# Recognizing a charged helical face on a DUF465 protein

A surface rich in charged side chains is comfortable in water, and any partner must compensate for the water it displaces. The site on this DUF465 domain-containing protein from Aeromonadaceae posed that problem: it was largely helical, with arginine, lysine, histidine and glutamate among a few nonpolar residues.

Target sequence: MTHTLAEEFPEHAEHITALKLNDEEFARLAREYHKVNHEIEGLEACNLPISDAEFESLKLRRLELKEQIYKGWFNGRG

Starting minibinder, 83 residues: MSAREELIELLREADQLLDEFEEIDPKSLSRAARIKLFMTKSALFNLLEKMDEAIREKDYEPVIEEAKNGIEALKKALKELRQ

This is the structural model for those sequences.
Amino acid sequence: MTHTLAEEFPEHAEHITALKLNDEEFARLAREYHKVNHEIEGLEACNLPISDAEFESLKLRRLELKEQIYKGWFNGRG
Amino acid sequence: MSAREELIELLREADQLLDEFEEIDPKSLSRAARIKLFMTKSALFNLLEKMDEAIREKDYEPVIEEAKNGIEALKKALKELRQ
Repeated sequence: MTHTLAEEFPEHAEHITALKLNDEEFARLAREYHKVNHEIEGLEACNLPISDAEFESLKLRRLELKEQIYKGWFNGRG
Repeated sequence: MSAREELIELLREADQLLDEFEEIDPKSLSRAARIKLFMTKSALFNLLEKMDEAIREKDYEPVIEEAKNGIEALKKALKELRQ
């Protein structure tokens, strides 16, 4: 199991489903989040060699995408 | 159905497949199956990116057949991984 958006924002799980269907920008950012998470989890699951800096950059990108999603749709503004 | 509408529907279908692939726990798989899952999801993400770009550029027709074929291949791979 991976870090799905529903797992990261459990209080918004149903809202995520509706947003993916109805908000093109949200859907695109959600796909980018899952792509980056896929890269991180694949490296961890397969023990592929990667520099510490490259791995940290991927984790930072994942956090940045999560923050963008939170600020755009889940911080109480709409 | 217009080319735009058809591609958007294909994108939604591919996005649904992504949800199904995300439900597979890699720890439940052999090493060979984990590698297959990783490579298959990578192909899915490449297809999603092509569809997103086509929609953004309003250049729908070139990617429709590739998306249909890709989705069929991904459904077969998903079925094999769930066995």

All structures and outcomes here were computed, and none was tested by experiment. A script chose swaps in the binder, and each variant was compared with its parent, the best design up to that point.

## The second helix and the loop before it

The first variant combined Asp25Leu, Arg31Phe and Lys41Arg. In the binder, loop residue Asp25 had grazed target Met1, while on the second helix Arg31 had no steady partner and Lys41 lay against target His38. Predicted binding improved, and this variant became the parent.

Leu25 still only grazed Met1, but Phe31 reached target Cys46, and Arg41 added a hydrogen bond to His38 and a salt bridge to target Glu41. The new nonpolar contact and arginine's ability to serve two polar partners may both have helped, although no swap was tested alone.

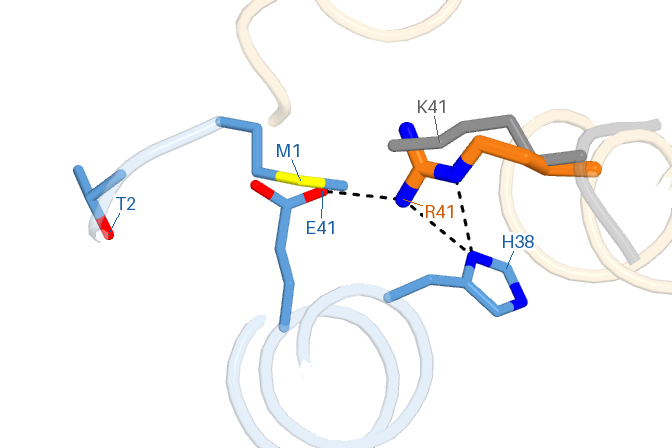
Lys41Arg near target Met1, Thr2, His38 and Glu41, with the old side chain gray, the new one orange and target residues blue. Dashes in these pictures mark polar contacts in a single prediction; the discussion ignores those that don't recur across predictions.

Leu25Gln and Phe38Leu changed the loop residue beside target Met1 and a second-helix ring covering target His38, Gly42 and Leu48. The modelled interface deteriorated sharply, leaving no reliable placement for the binder. Glycine leaves a hollow on a helix surface, which a broad ring may have filled better than leucine.

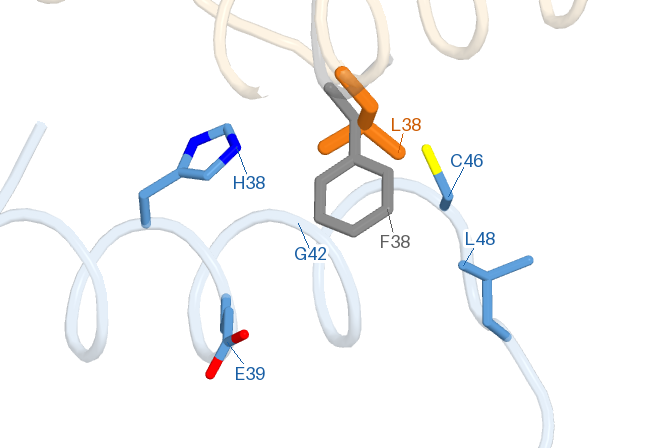
Phe38Leu with target His38, Glu39, Gly42, Cys46 and Leu48.

Farther along the second helix, Phe45His and Asp52Ser replaced a ring lying across target His34, Lys35 and His38 and a carboxylate paired with target Arg31. Predicted binding was greatly reduced, and no convincing complex emerged. A more polar ring, the missing charge or both could have been responsible.

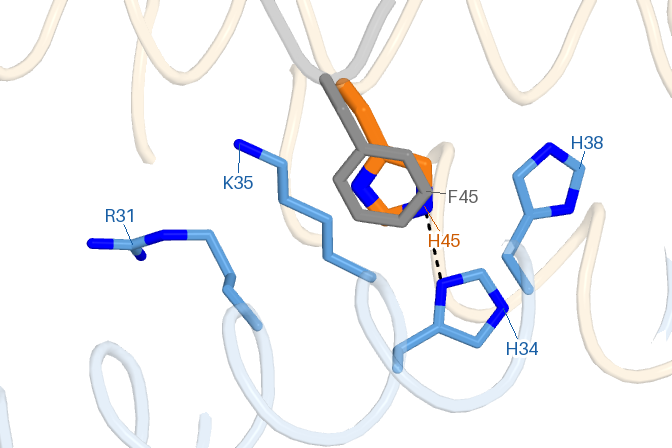
Phe45His beside target Arg31, His34, Lys35 and His38.

Phe31Gly and Arg41His altered the binder's contact with target Cys46 and its links to target His38 and Glu41. The prediction was far poorer, with the binder's position unresolved. Glycine offers no side chain and tends to loosen helices, while the shorter, mostly neutral histidine probably could not keep the salt bridge.

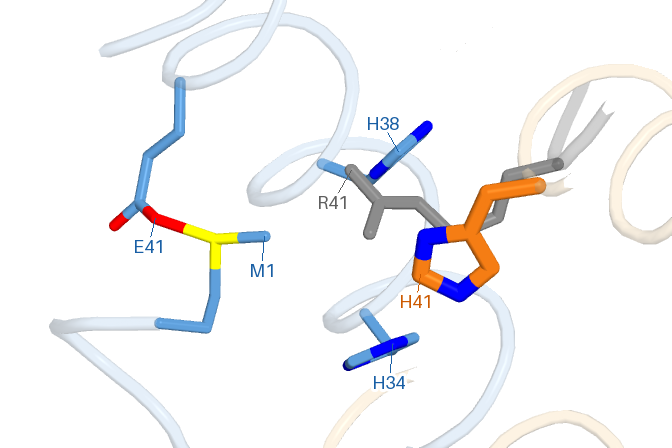
Arg41His among target Met1, His34, His38 and Glu41.

Leu25Asp restored the starting residue near target Met1, and Phe45Tyr added a hydroxyl to the ring on target His34, Lys35 and His38. Predicted binding was reduced. Tyr45 kept all three partners, but Asp25 had none, and binder Asp19 and Glu22 lost their respective bonds to target Lys20 and Met1. Added polarity at either site may have disturbed the fit.

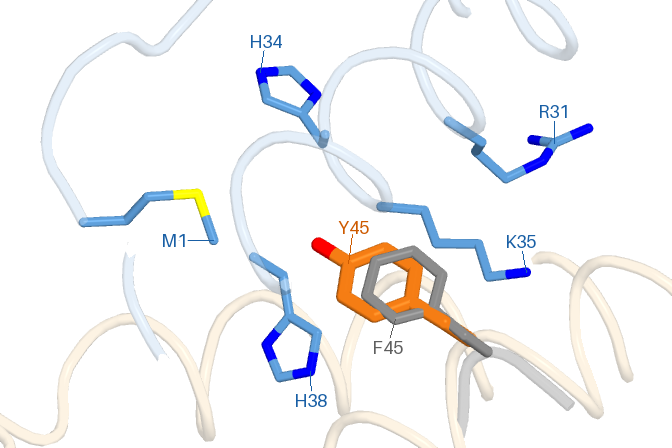
Phe45Tyr with target Met1, Arg31, His34, Lys35 and His38.

Ile35Val shortened a second-helix residue touching target Cys46, while Phe45Leu replaced the ring spanning target His34, Lys35 and His38. The modelled interface deteriorated greatly. The binder shifted, Leu45 missed His34, and neither Val35 nor binder Phe31 held Cys46. Nonpolar character apparently did not suffice without the original reach.

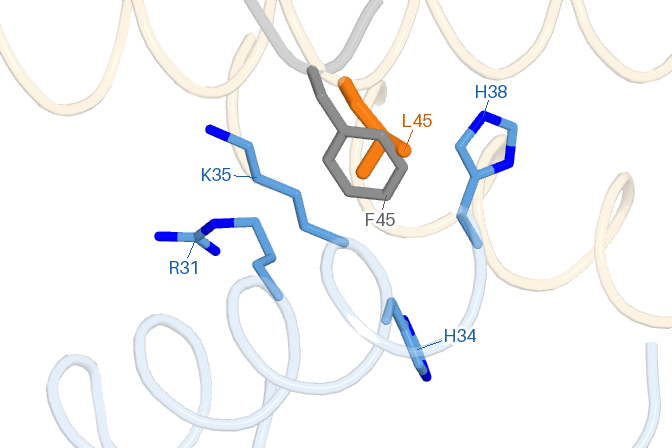
Phe45Leu alongside target Arg31, His34, Lys35 and His38.

## The face shared by the first two helices

Leu18Ala, on the first helix, came with Phe31Ala and Asp52Gln. The old residues had engaged target His34, Cys46 and Arg31, respectively. Predicted binding fell steeply, and the binder could not be placed with confidence. Trimming two nonpolar contacts while neutralizing a salt bridge probably weakened several regions at once.

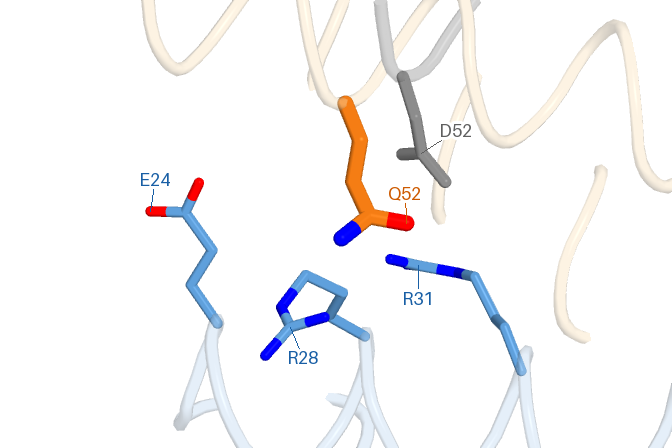
Asp52Gln near target Glu24, Arg28 and Arg31.

Another variant carried Phe31Met, Arg41His and Glu49Ala. Phe31 had touched target Cys46, Arg41 had bridged target His38 and Glu41, and Glu49 had paired with target Lys35. The modelled interface was much worse, with no dependable arrangement. Methionine stayed nonpolar, but two charged partners were removed, a plausible contribution to the loss.

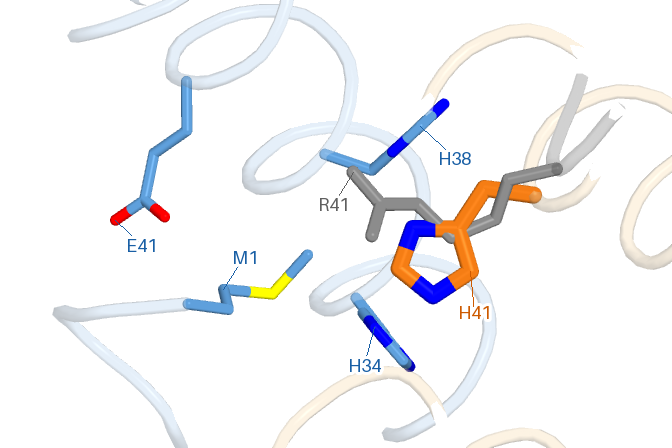
Arg41His shown with target Met1, His34, His38 and Glu41.

Asp19Glu lengthened the first-helix partner of target Lys20, while Phe38Ile and Phe45Tyr changed both rings flanking target His38. Predicted binding dropped heavily, and no trustworthy complex remained. Tyr45 had kept its contacts earlier, suggesting that the other swaps, or the combination, caused the further damage.

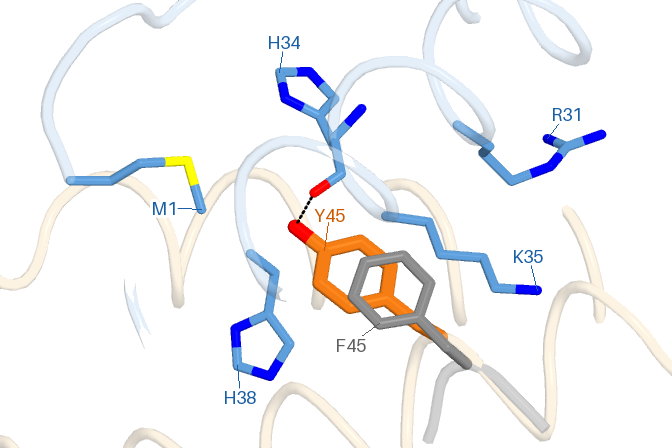
Phe45Tyr amid target Met1, Arg31, His34, Lys35 and His38.

Leu11Trp and Leu48Tyr enlarged two binder leucines, one from each helix, that rested against target Arg31. The modelled interface deteriorated severely and had no clear geometry. The rings may have crowded an arginine already flanked by binder Asp15 and Asp52.

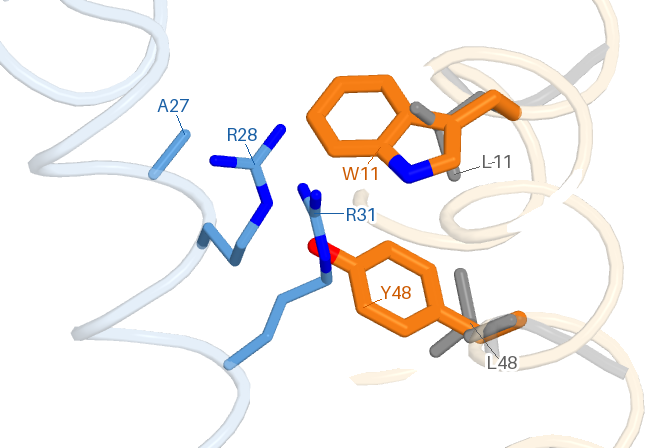
Leu11Trp and Leu48Tyr laid onto the parent's pose, with target Ala27, Arg28 and Arg31.

## The target's amino terminus and the neighbouring helix

Arg12Lys and Glu22Ala both lay on the first helix. Arg12 had no steady contact in the parent, whereas Glu22 touched target Met1, Thr4 and His34 and formed a backbone hydrogen bond with Met1. The modelled interface improved, and both swaps were carried forward.

Ala22 kept the bond and the packing with Met1, which binder Arg41 now also touched, and Lys12 brushed target Leu21. Removing a partly buried charge may have lowered the cost of shedding water, though the two effects were not separated.

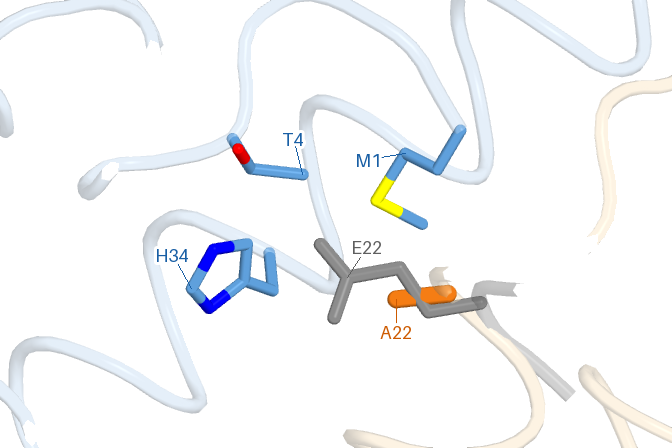
Glu22Ala beside target Met1, Thr4 and His34.

On this parent, Phe38Trp, Phe45Tyr and Leu48Ile altered residues that together covered target Arg31, His34, Lys35, His38 and Gly42. Predicted binding was sharply reduced, with no credible docking. Each swap stayed within its chemical family, so exact shape probably mattered somewhere along this strip.

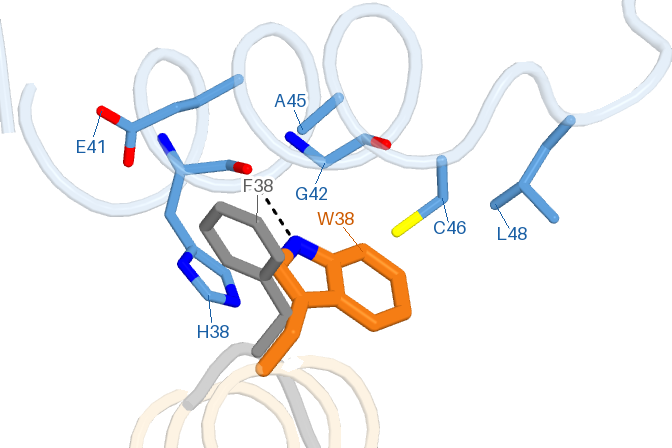
Phe38Trp with target His38, Glu41, Gly42, Ala45, Cys46 and Leu48.

Phe38Ile and Asp52Met replaced the ring over target His38 and Gly42 and an acidic partner of target Arg31. A large deterioration followed, leaving the modelled complex uncertain. Isoleucine lacks a flat face and methionine cannot form a salt bridge, and either shortcoming might have explained it.

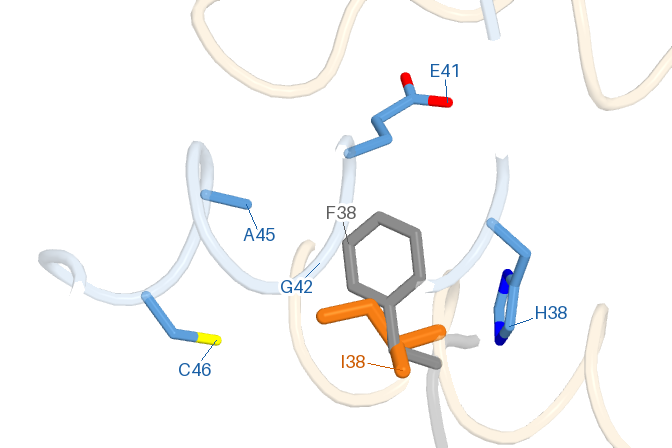
Phe38Ile near target His38, Glu41, Gly42, Ala45 and Cys46.

Lys12Arg, Ala22Pro and Glu49Tyr changed a faint contact with target Leu21, a backbone partner of target Met1 and the salt bridge to target Lys35. Predicted binding was much reduced. None of the new residues made steady contact, and binder Ile24 also lost its backbone bond to Met1. Proline, which lacks an amide hydrogen and distorts helices, may have disrupted this segment, compounding the lost salt bridge.

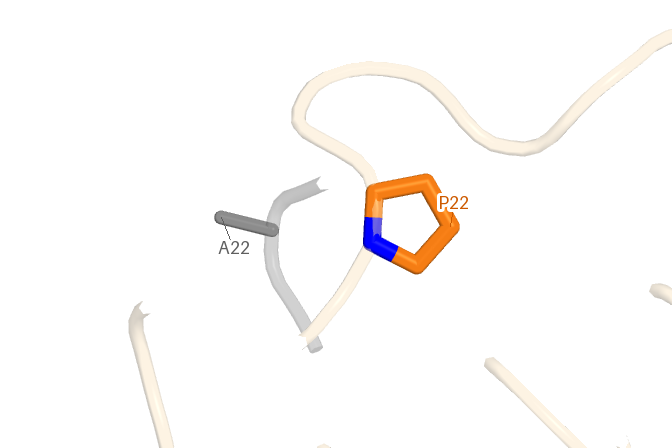
Ala22Pro with the old binder laid onto the new pose and no target residue near enough to draw.

Glu9Ala and Leu78Ala, on the first and third helices, replaced residues without steady target contacts, and the accompanying Phe38Pro removed the ring on target His38 and Gly42. The modelled interface worsened drastically, with no settled placement. Proline probably strained the second helix as well as sacrificing packing, although the alanines could also have affected the fold.

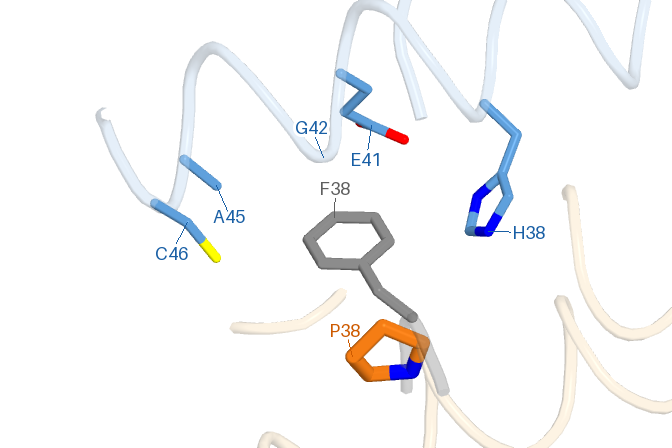
Phe38Pro alongside target His38, Glu41, Gly42, Ala45 and Cys46.

Ala22Leu changed only the small residue that touched target Met1 and bonded to its backbone. Predicted binding improved, making this variant the parent. Leu22 preserved both interactions and reached target His34, while binder Arg41 lost its contact with Met1. Leucine seemed to recover some of the original glutamate's reach without its charge.

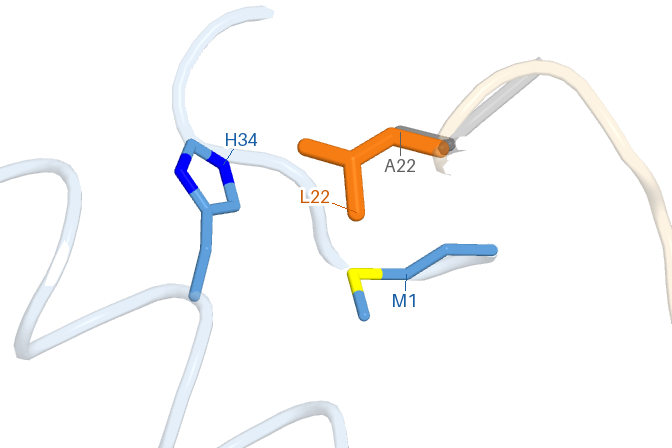
Ala22Leu with target Met1 and His34.

## The target's histidines and Arg31

Gln16Gly, Phe38Asp and Phe45Leu replaced a first-helix residue skimming target Leu21 and the two rings around target His38. Predicted binding was far weaker, and the binder found no reliable position. Likely costs included a charge at a packing site, reduced reach at position 45 and a more flexible helix.

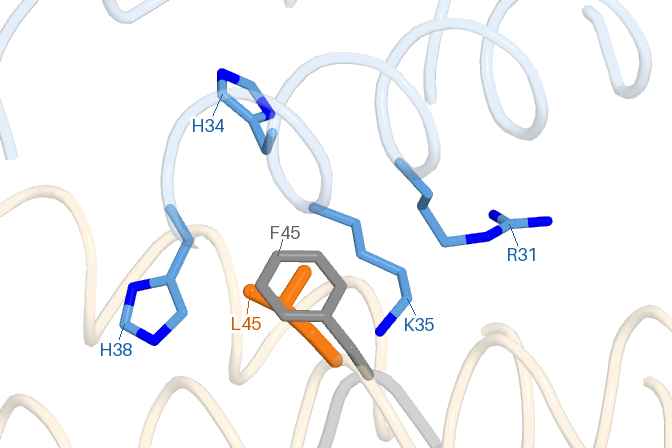
Phe45Leu near target Arg31, His34, Lys35 and His38.

Asp15Tyr and Asp52Glu changed the two binder aspartates that formed salt bridges with target Arg31. The modelled interface deteriorated greatly. Tyr15 lay against the arginine without pairing with its charge, Glu52 kept a salt bridge, binder Glu49 gained one to Arg31, and binder Leu11 lost contact. These exchanges did not readily explain so large a decline.

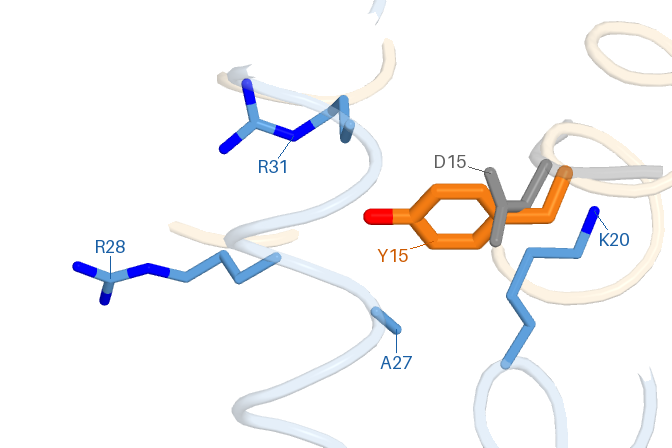
Asp15Tyr among target Lys20, Ala27, Arg28 and Arg31.

## The interface as a whole

The best design was the Ala22Leu variant, whose predicted binding was far better than that of the starting design. Its interface was confidently modelled, and its net changes were Arg12Lys, Glu22Leu, Asp25Leu, Arg31Phe and Lys41Arg.

Final sequence: MSAREELIELLKEADQLLDEFLEILPKSLSFAARIKLFMTRSALFNLLEKMDEAIREKDYEPVIEEAKNGIEALKKALKELRQ

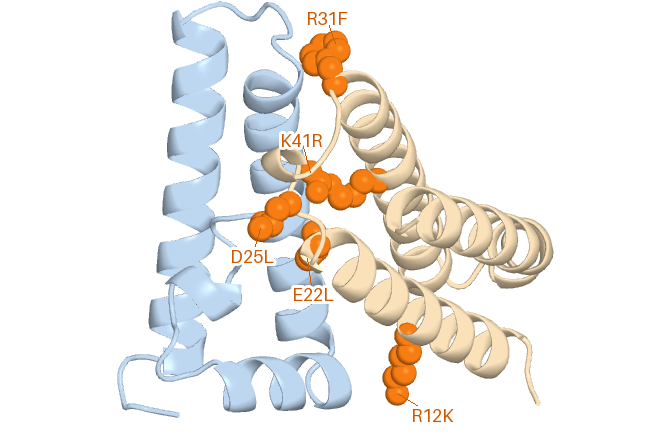
The final complex, with the target pale blue, the binder pale orange and side chains that differ from the start as orange spheres.

The predictions favored nonpolar packing bordered by matched charges. Binder Phe38 covered target His38 and Gly42, and binder Phe45 spanned target His34, Lys35 and His38. Binder Phe31 and Ile35 extended this surface to target Cys46. At target Met1, the preferred arrangement combined leucines at binder positions 22 and 25 with backbone hydrogen bonds from positions 22 and 24.

Among the target's charged residues, Arg31 was best served by binder Asp15 and Asp52, with binder Leu11 and Leu48 alongside. Binder Asp19 and Glu49 met target Lys20 and Lys35, and binder Arg41 linked target Glu41 and His38.

The predictions disfavored variants that replaced either central phenylalanine, removed these charged partners, put bulky rings around target Arg31 or introduced proline or glycine into the contacting helices. Because those swaps came in groups, the evidence supported the overall pattern more firmly than any single prohibition.